Student: The target is a TPM domain-containing protein from Sphingomonas.

Target sequence: MVDGASVLPPETKTMLETRLADVERQSKHQFVVVTVKSLGGHVIEDYSRTLLNSWGIGRKGYNDGVGLIVAPTERKVRIQVGYGLEKSLTDAEAGAIIEKDILPRFKAGDVPGGITAGSEAIIGEITQ

Starting minibinder: MSELERILEELRKNLEASKAYVAKEGLKPENKEEIRKYARVLLKLSKELVENRDKQSPELAARADAVIDETDAHLNEVPPFKTIEYH

Here is the predicted structure of the unmutated complex.
């Protein structure tokens, strides 16, 4: 968990870090949640791919990493799903999580709530 | 040729085919399902090599690891996911 945009209260950050560690222990899937101060003019798709690749998210030979990337300044959010998880967390499901669990809370000014709800929904799809 | 060597050769062939497809056709939404078909084959073969590592000679394991690493790198460079702008 990296809150680079400083949008999460410390207790929320700690809860998510614990939750993500439990998911990795139970499922072996690596799920990271990242907020960034700026995309630096990069497209979020390229930024996210470069970031998660540099961190080695996902197990070798399984391609089973997942990222939730939030850029509050640019007002963008992305769920990046490794090919090993595409049957568990489809494009349609990821889109639904963003539109149903994340964006309504962001629009209500509840960024921590949106990130938490989105993260739990992702966890639900990848731990079945 | 051993079964695991055959699987590694098949992985390399499919990796090169997937790379050639992407280089020719591009990372476009309309190509997503074909790219996914390659990805499924690549991951099936990679997983089999990973799960049978104890049956590999040191030389075969090193070759397999290199191709698996290249496969992971390739799959990490392929296609986009959903981006939603919010206000």
């Amino acid at each position: 968990m990296v809150d680079g945009a400083s949008v999460l209260p410390p207790e929320t950050k700690t809860m998510l870090e614990t939750r993500l560690a439990d998911v990795e222990r139970q499922s072996k899937h690596q799920f990271v949640v990242v907020t960034v101060k700026s995309l630096g003019g990069h497209v979020i798709e390229d930024y996210s791919r470069t970031l998660l690749n540099s961190w080695g998210i996902g197990r070798k030979g399984y391609n089973d990493g997942v990222g939730l990337i939030v850029a509050p300044t640019e007002r963008k959010v992305r769920i990046q799903v490794g090919y090993g998880l595409e049957k568990s967390l489809t494009d349609a499901e990821a889109g639904a999580i963003i539109e149903k669990d994340i964006l309504p809370r962001f629009k209500a000014g509840d960024v921590p709530g949106g990130i938490t709800a989105g993260s739990e929904a992702i966890i639900g799809e990848i731990t079945q | 040729m051993s079964e695991l060597e055959r699987i590694l050769e098949e992985l390399r062939k499919n990796l090169e085919a997937s790379k050639a497809y992407v280089a020719k056709e591009g990372l476009k939404p309309e190509n997503k399902e074909e790219i996914r078909k390659y990805a499924r084959v690549l991951l099936k073969l990679s997983k089999e090599l990973v799960e049978n590592r104890d049956k590999q000679s040191p030389e075969l394991a090193a070759r397999a690891d290199a191709v698996i690493d290249e496969t992971d790198a390739h799959l990490n460079e392929v296609p986009p996911f959903k981006t939603i702008e919010y206000h």

All structures and binding effects here are computed rather than measured, and would need testing at the bench.

What does the binder mutation p.Ile68Phe do?

Tutor: It is predicted to diminish binding. Ile68, in the binder's third helix, rests against target Lys60, whereas the mutant cannot be placed reliably on the target. The aromatic ring may be too bulky here. The starting design remains our template.

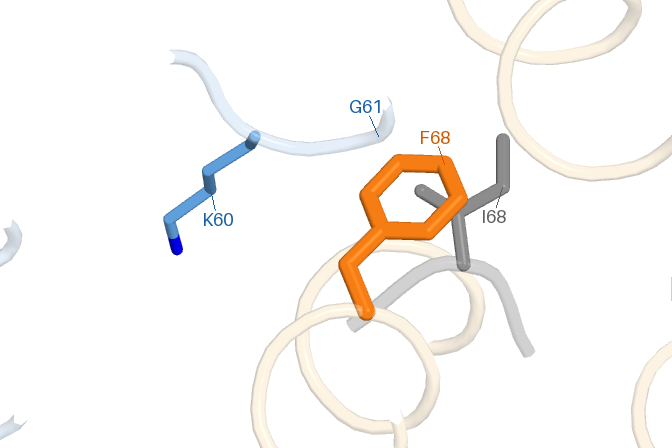
The p.Ile68Phe site, with the old side chain in gray, the new one in orange, and target Lys60 and Gly61 in blue. The close-ups each come from a single predicted structure, whose polar contacts are dashed; a bond that most other predictions lack is treated as absent in the text.

Student: What about p.Asp69Glu with p.His87Arg?

Tutor: The pair is predicted to be harmless, but brings no gain and is not kept. Either acid at binder position 69 forms a salt bridge with target Lys60. At the binder's tip, arginine only grazes target Arg75 and Lys107, as histidine does.

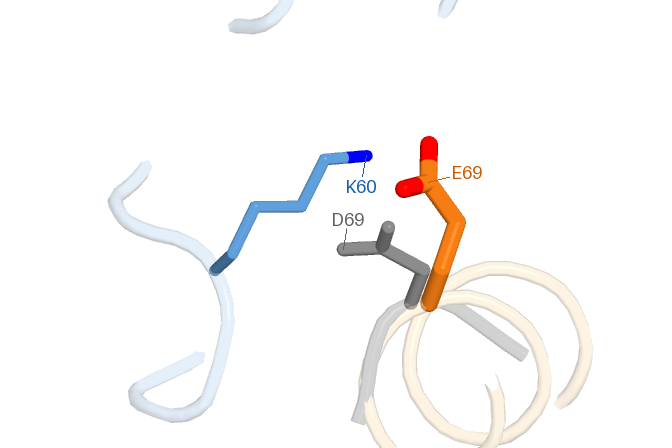
The p.Asp69Glu site beside target Lys60.

Student: And p.Leu43Phe with p.Leu75Glu?

Tutor: This mutant underperforms badly in silico. Both leucines, from the binder's second and third helices, lie against target Tyr83, and Leu43 also meets target Tyr62 and Asn63. No dependable bound arrangement emerges for the mutant. Extra bulk or a partly buried charge could be responsible.

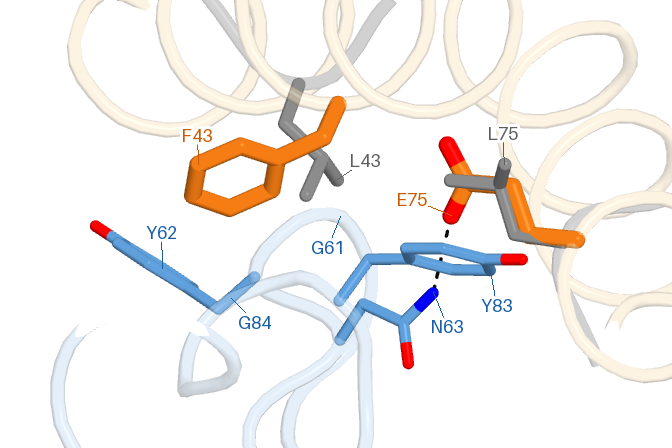
Mutations p.Leu43Phe and p.Leu75Glu with target Tyr62, Asn63 and Tyr83.

Student: How does p.Glu77His fare?

Tutor: It ties with the template in silico and is set aside. The binder trades a salt bridge to target Arg49 for a backbone hydrogen bond to the same residue, so that charge pair seems dispensable.

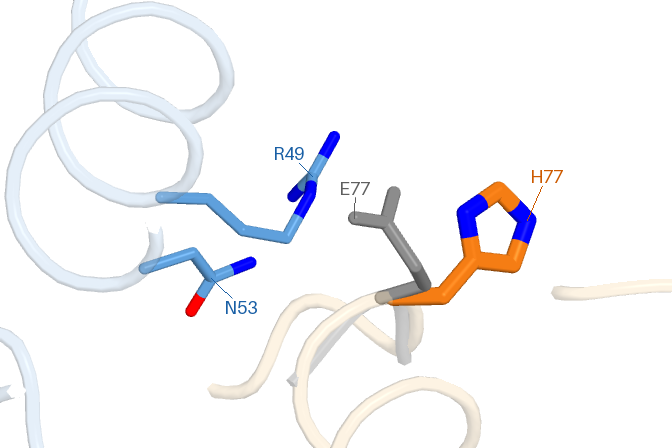
The p.Glu77His site with target Arg49 and Asn53.

Student: What happens with p.Lys82Ser?

Tutor: Predicted binding is about the same, so the template stays. Lys82, in the binder's strand, hardly reaches target Arg78. Serine hydrogen-bonds to that arginine through its backbone and to target Asp91 through its side chain, perhaps only replacing bonds otherwise made with water.

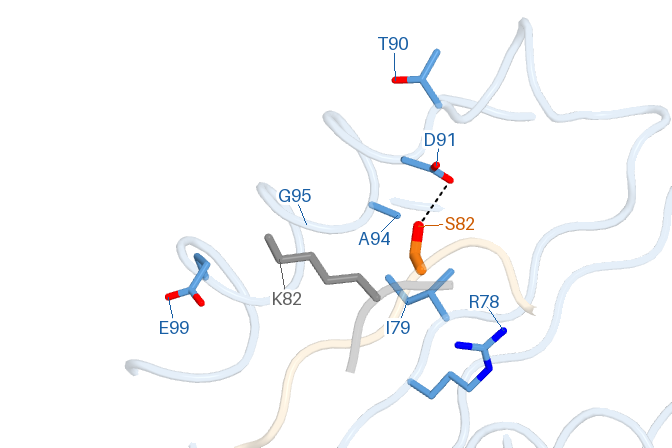
The p.Lys82Ser site with target Arg78, Asp91 and Ala94.

Student: And p.Leu75Trp?

Tutor: It is predicted to be very harmful. Binder Leu75 fits against target Tyr83, but with tryptophan the complex has no trustworthy model. This single mutation suggests there is little room for a large ring.

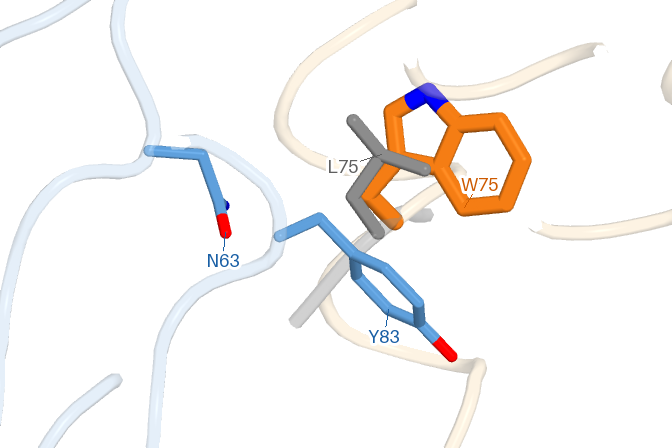
The p.Leu75Trp site with target Asn63 and Tyr83.

Student: What do p.Lys82Val and p.Ile84Val do together?

Tutor: They are predicted to boost binding, and both enter the template. Unlike the lysine, binder Val82 nestles against target Asp91 and Ala94, while Val84 keeps the contact with target Ile98. Binder Phe81 loses its backbone hydrogen bond to target Arg78. Valine favors strands and offers a compact nonpolar surface, which may suit this target helix, though neither mutation can be credited alone.

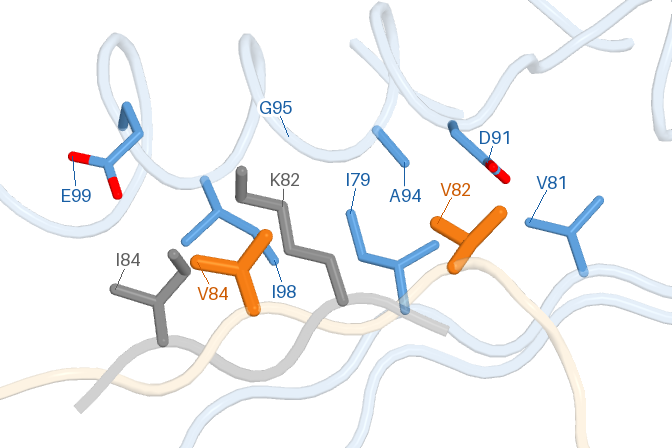
Mutations p.Lys82Val and p.Ile84Val with target Asp91, Ala94 and Ile98.

Student: How about p.Pro79Ser?

Tutor: It outperforms the template in silico and is carried forward. Pro79, in the loop before the binder's strand, only brushes target Arg49 and Tyr83. Serine sits against target Gln80 and hydrogen-bonds to the backbone of target Val81. Binder Pro80 also gains a backbone bond to that valine, although binder Glu85 loses its salt bridge to target Lys76. A hydroxyl and a freer backbone probably help the loop meet the target's strand.

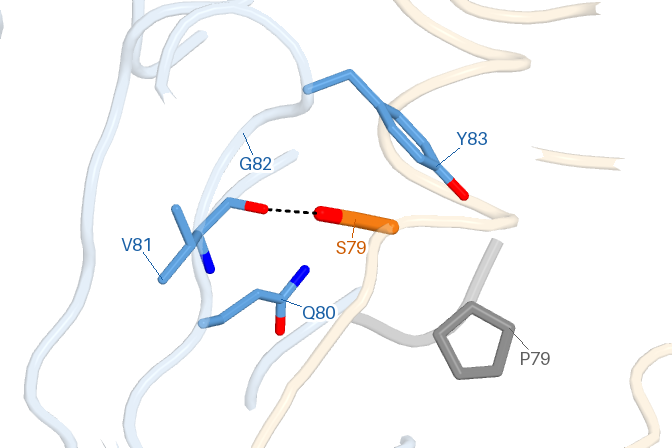
The p.Pro79Ser site with target Gln80 and Val81, the old binder overlaid on the new pose.

Student: What does p.Phe81Leu do?

Tutor: It is predicted to be harmful. Binder Phe81 lies across target Glu45, Arg78 and Gln80, while leucine finds no lasting contact. It may give up the ring's packing without offering anything in return.

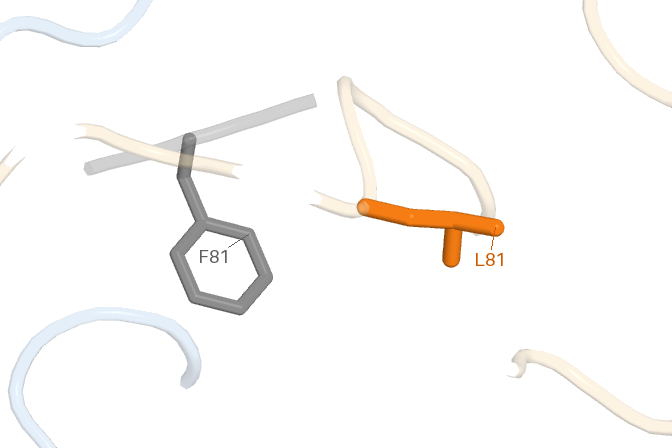
The p.Phe81Leu site, with the old binder overlaid on the new pose.

Student: And p.Ala39Trp with p.Pro80Gln?

Tutor: Together they are predicted to diminish binding sharply. Binder Ala39 and Pro80 both touch target Tyr83, and the proline's backbone pairs with target Val81. The mutant's placement is uncertain. Tryptophan might crowd the tyrosine, or glutamine might loosen the binder's loop.

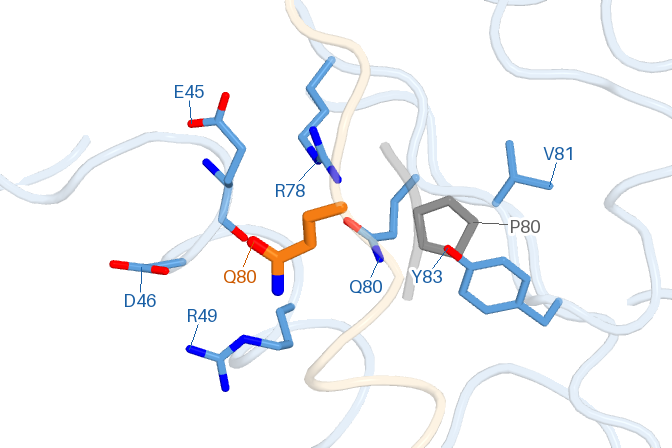
The p.Pro80Gln site with target Gln80, Val81 and Tyr83.

Student: What comes of p.Val78Ile?

Tutor: It is predicted to be harmless, with no advantage, and is not adopted. Both residues, at the end of the binder's third helix, lean on target Tyr83 and hydrogen-bond to it through their backbone. There seems to be room for the extra carbon.

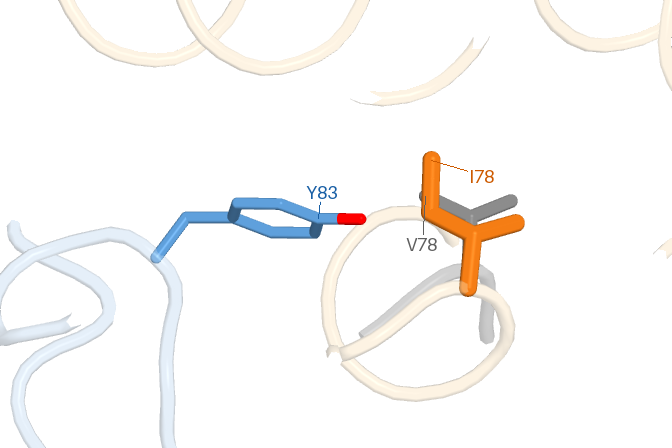
The p.Val78Ile site beside target Tyr83.

Student: How do p.Ser79Met and p.Tyr86Ile fare?

Tutor: The mutant underperforms by a wide margin in silico. Binder Met79 lies along target Gln80, Val81 and Gly82 but lacks serine's hydrogen bond. Near the binder's end, Ile86 keeps the backbone bond to target Arg75 and the packing against target Leu103 and Phe106, yet loses target Lys76. Either the missing serine hydroxyl or the missing ring could matter.

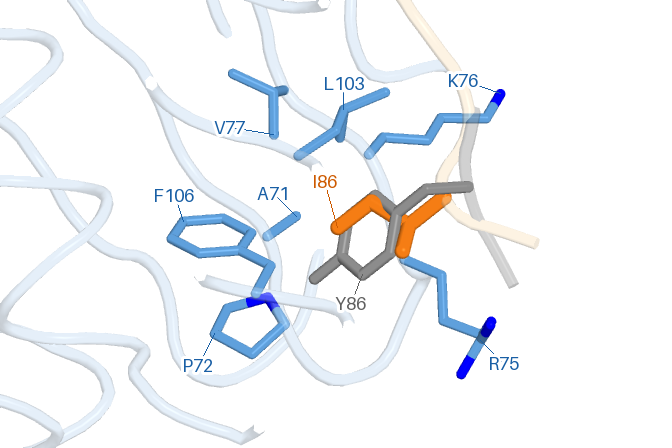
The p.Tyr86Ile site with target Arg75, Lys76, Leu103 and Phe106.

Student: And p.Val78Met with p.Phe81Ile?

Tutor: They match the template in silico, and neither is kept. Binder Met78 preserves valine's contacts with target Tyr83, while Ile81 retains only target Arg78 among the ring's partners. The phenylalanine thus seems replaceable, unless methionine is compensating.

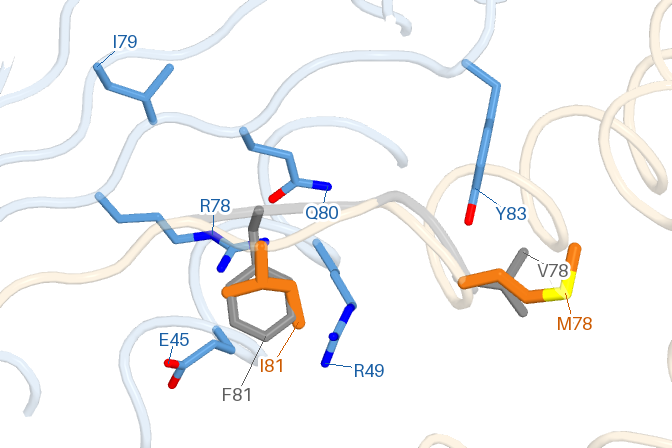
Mutations p.Val78Met and p.Phe81Ile with target Glu45, Arg78, Gln80 and Tyr83.

Student: What about p.Leu75Phe with p.Glu85Trp?

Tutor: This pair is predicted to be very harmful. Binder Phe75 still meets target Asn63 and Tyr83, and Trp85 touches target Glu74 as well as Lys76, so their own contacts do not explain it. However, binder Leu43 parts from target Tyr83, and binder Asn76 loses its hydrogen bond to target Asn63. Phenylalanine may disturb that cluster, though tryptophan could contribute too.

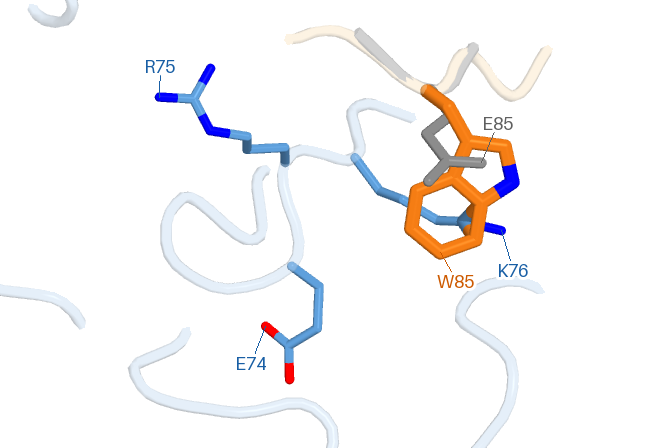
The p.Glu85Trp site with target Glu74, Arg75 and Lys76.

Student: What does p.Phe81Gly do?

Tutor: It is predicted to boost binding greatly, and the mutant becomes the template. The ring's packing on target Glu45, Arg78 and Gln80 disappears, and glycine merely skims the surface. Elsewhere, binder Leu27 and the Ser79 backbone gain contact with target Arg49, and binder Arg36 settles against target Tyr83. Since neither the leucine nor the isoleucine mutant gains anything, simply dropping the ring seems insufficient. Glycine's flexibility, or its complete lack of a side chain, may let the binder seat better.

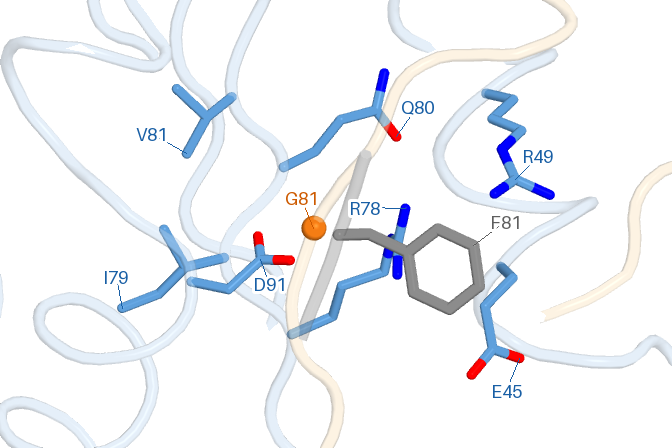
The p.Phe81Gly site with target Glu45, Arg49, Arg78 and Gln80.

Student: And p.Ala39Trp with p.Leu43Ser?

Tutor: In silico, this mutant underperforms severely. Binder Trp39 still touches target Tyr83, but Ser43 scarcely reaches target Tyr62, Asn63 and Tyr83, which leucine covers. Binder Arg36 also loses its hold on target Tyr83. Lost nonpolar packing and crowding by tryptophan are both plausible causes.

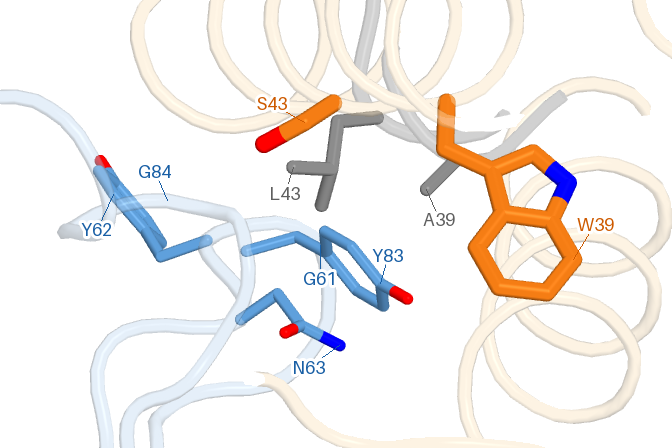
Mutations p.Ala39Trp and p.Leu43Ser with target Tyr62, Asn63 and Tyr83.

Student: How about p.Ser79Arg with p.Tyr86Glu?

Tutor: They are predicted to diminish binding greatly. Binder Arg79 touches target Gln80 and Val81 but lacks serine's hydrogen bonds to target Arg49, Arg78 and Val81. Binder Glu86 gains a salt bridge with target Arg75 while losing target Lys76, Val77 and Phe106. The new charge pair apparently cannot repay the combined losses.

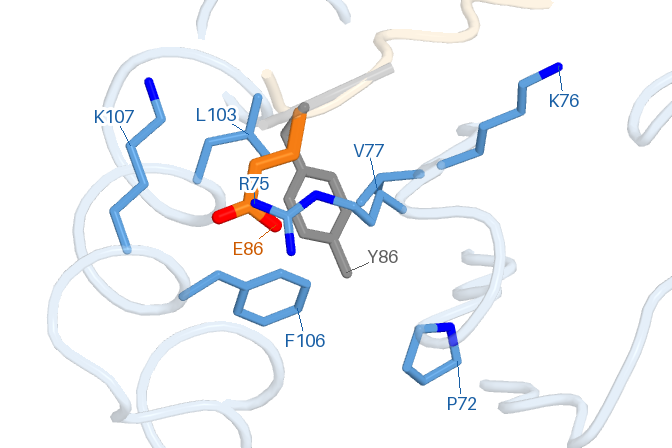
The p.Tyr86Glu site with target Arg75, Val77, Leu103 and Phe106.

Student: Which design comes out best overall?

Tutor: The one carrying p.Pro79Ser, p.Phe81Gly, p.Lys82Val and p.Ile84Val. It far outperforms the starting design in silico, and its interface is modelled with confidence.

Final sequence: MSELERILEELRKNLEASKAYVAKEGLKPENKEEIRKYARVLLKLSKELVENRDKQSPELAARADAVIDETDAHLNEVSPGVTVEYH

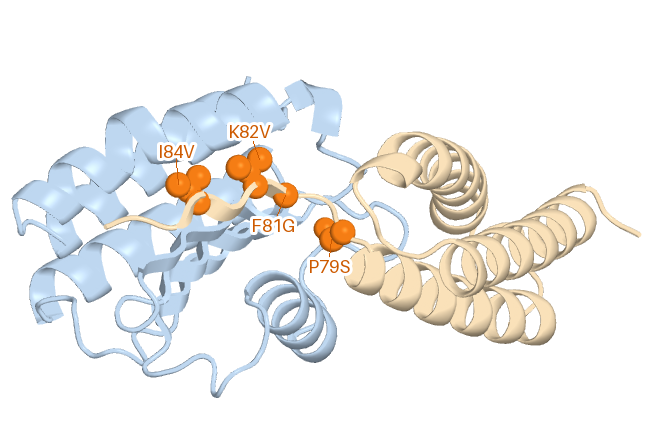
The final complex, with the target in pale blue, the binder in pale orange, and side chains that differ from the start as orange spheres.

Student: What does this target want from a binder?

Tutor: The predictions favor helices that fit closely around the target's loops. Binder Ala39, Leu43, Leu75 and Val78 surround target Tyr83 with small or medium nonpolar side chains, and position 78 tolerates isoleucine or methionine. Binder Ile68, Asp65 and Asp69 hold target Lys60, while binder Lys32, Arg36 and Arg40, never varied here, supply positive charge opposite target Glu86 and Asp91.

They also favor an adaptable loop leading into a strand, with a small hydrogen-bonding serine at binder position 79, glycine at 81, and compact valines at 82 and 84. The backbones of binder Pro80, Val82, Val84 and Tyr86 pair with target Val81, Ile79, Val77 and Arg75, and the tyrosine ring covers target Leu103 and Phe106.

The predictions argue against aromatic bulk at binder positions 68 and 75, and against leucine at 81. From paired mutations only, they also disfavor tryptophan at 39 and replacing Leu43, Ser79, Pro80 or Tyr86.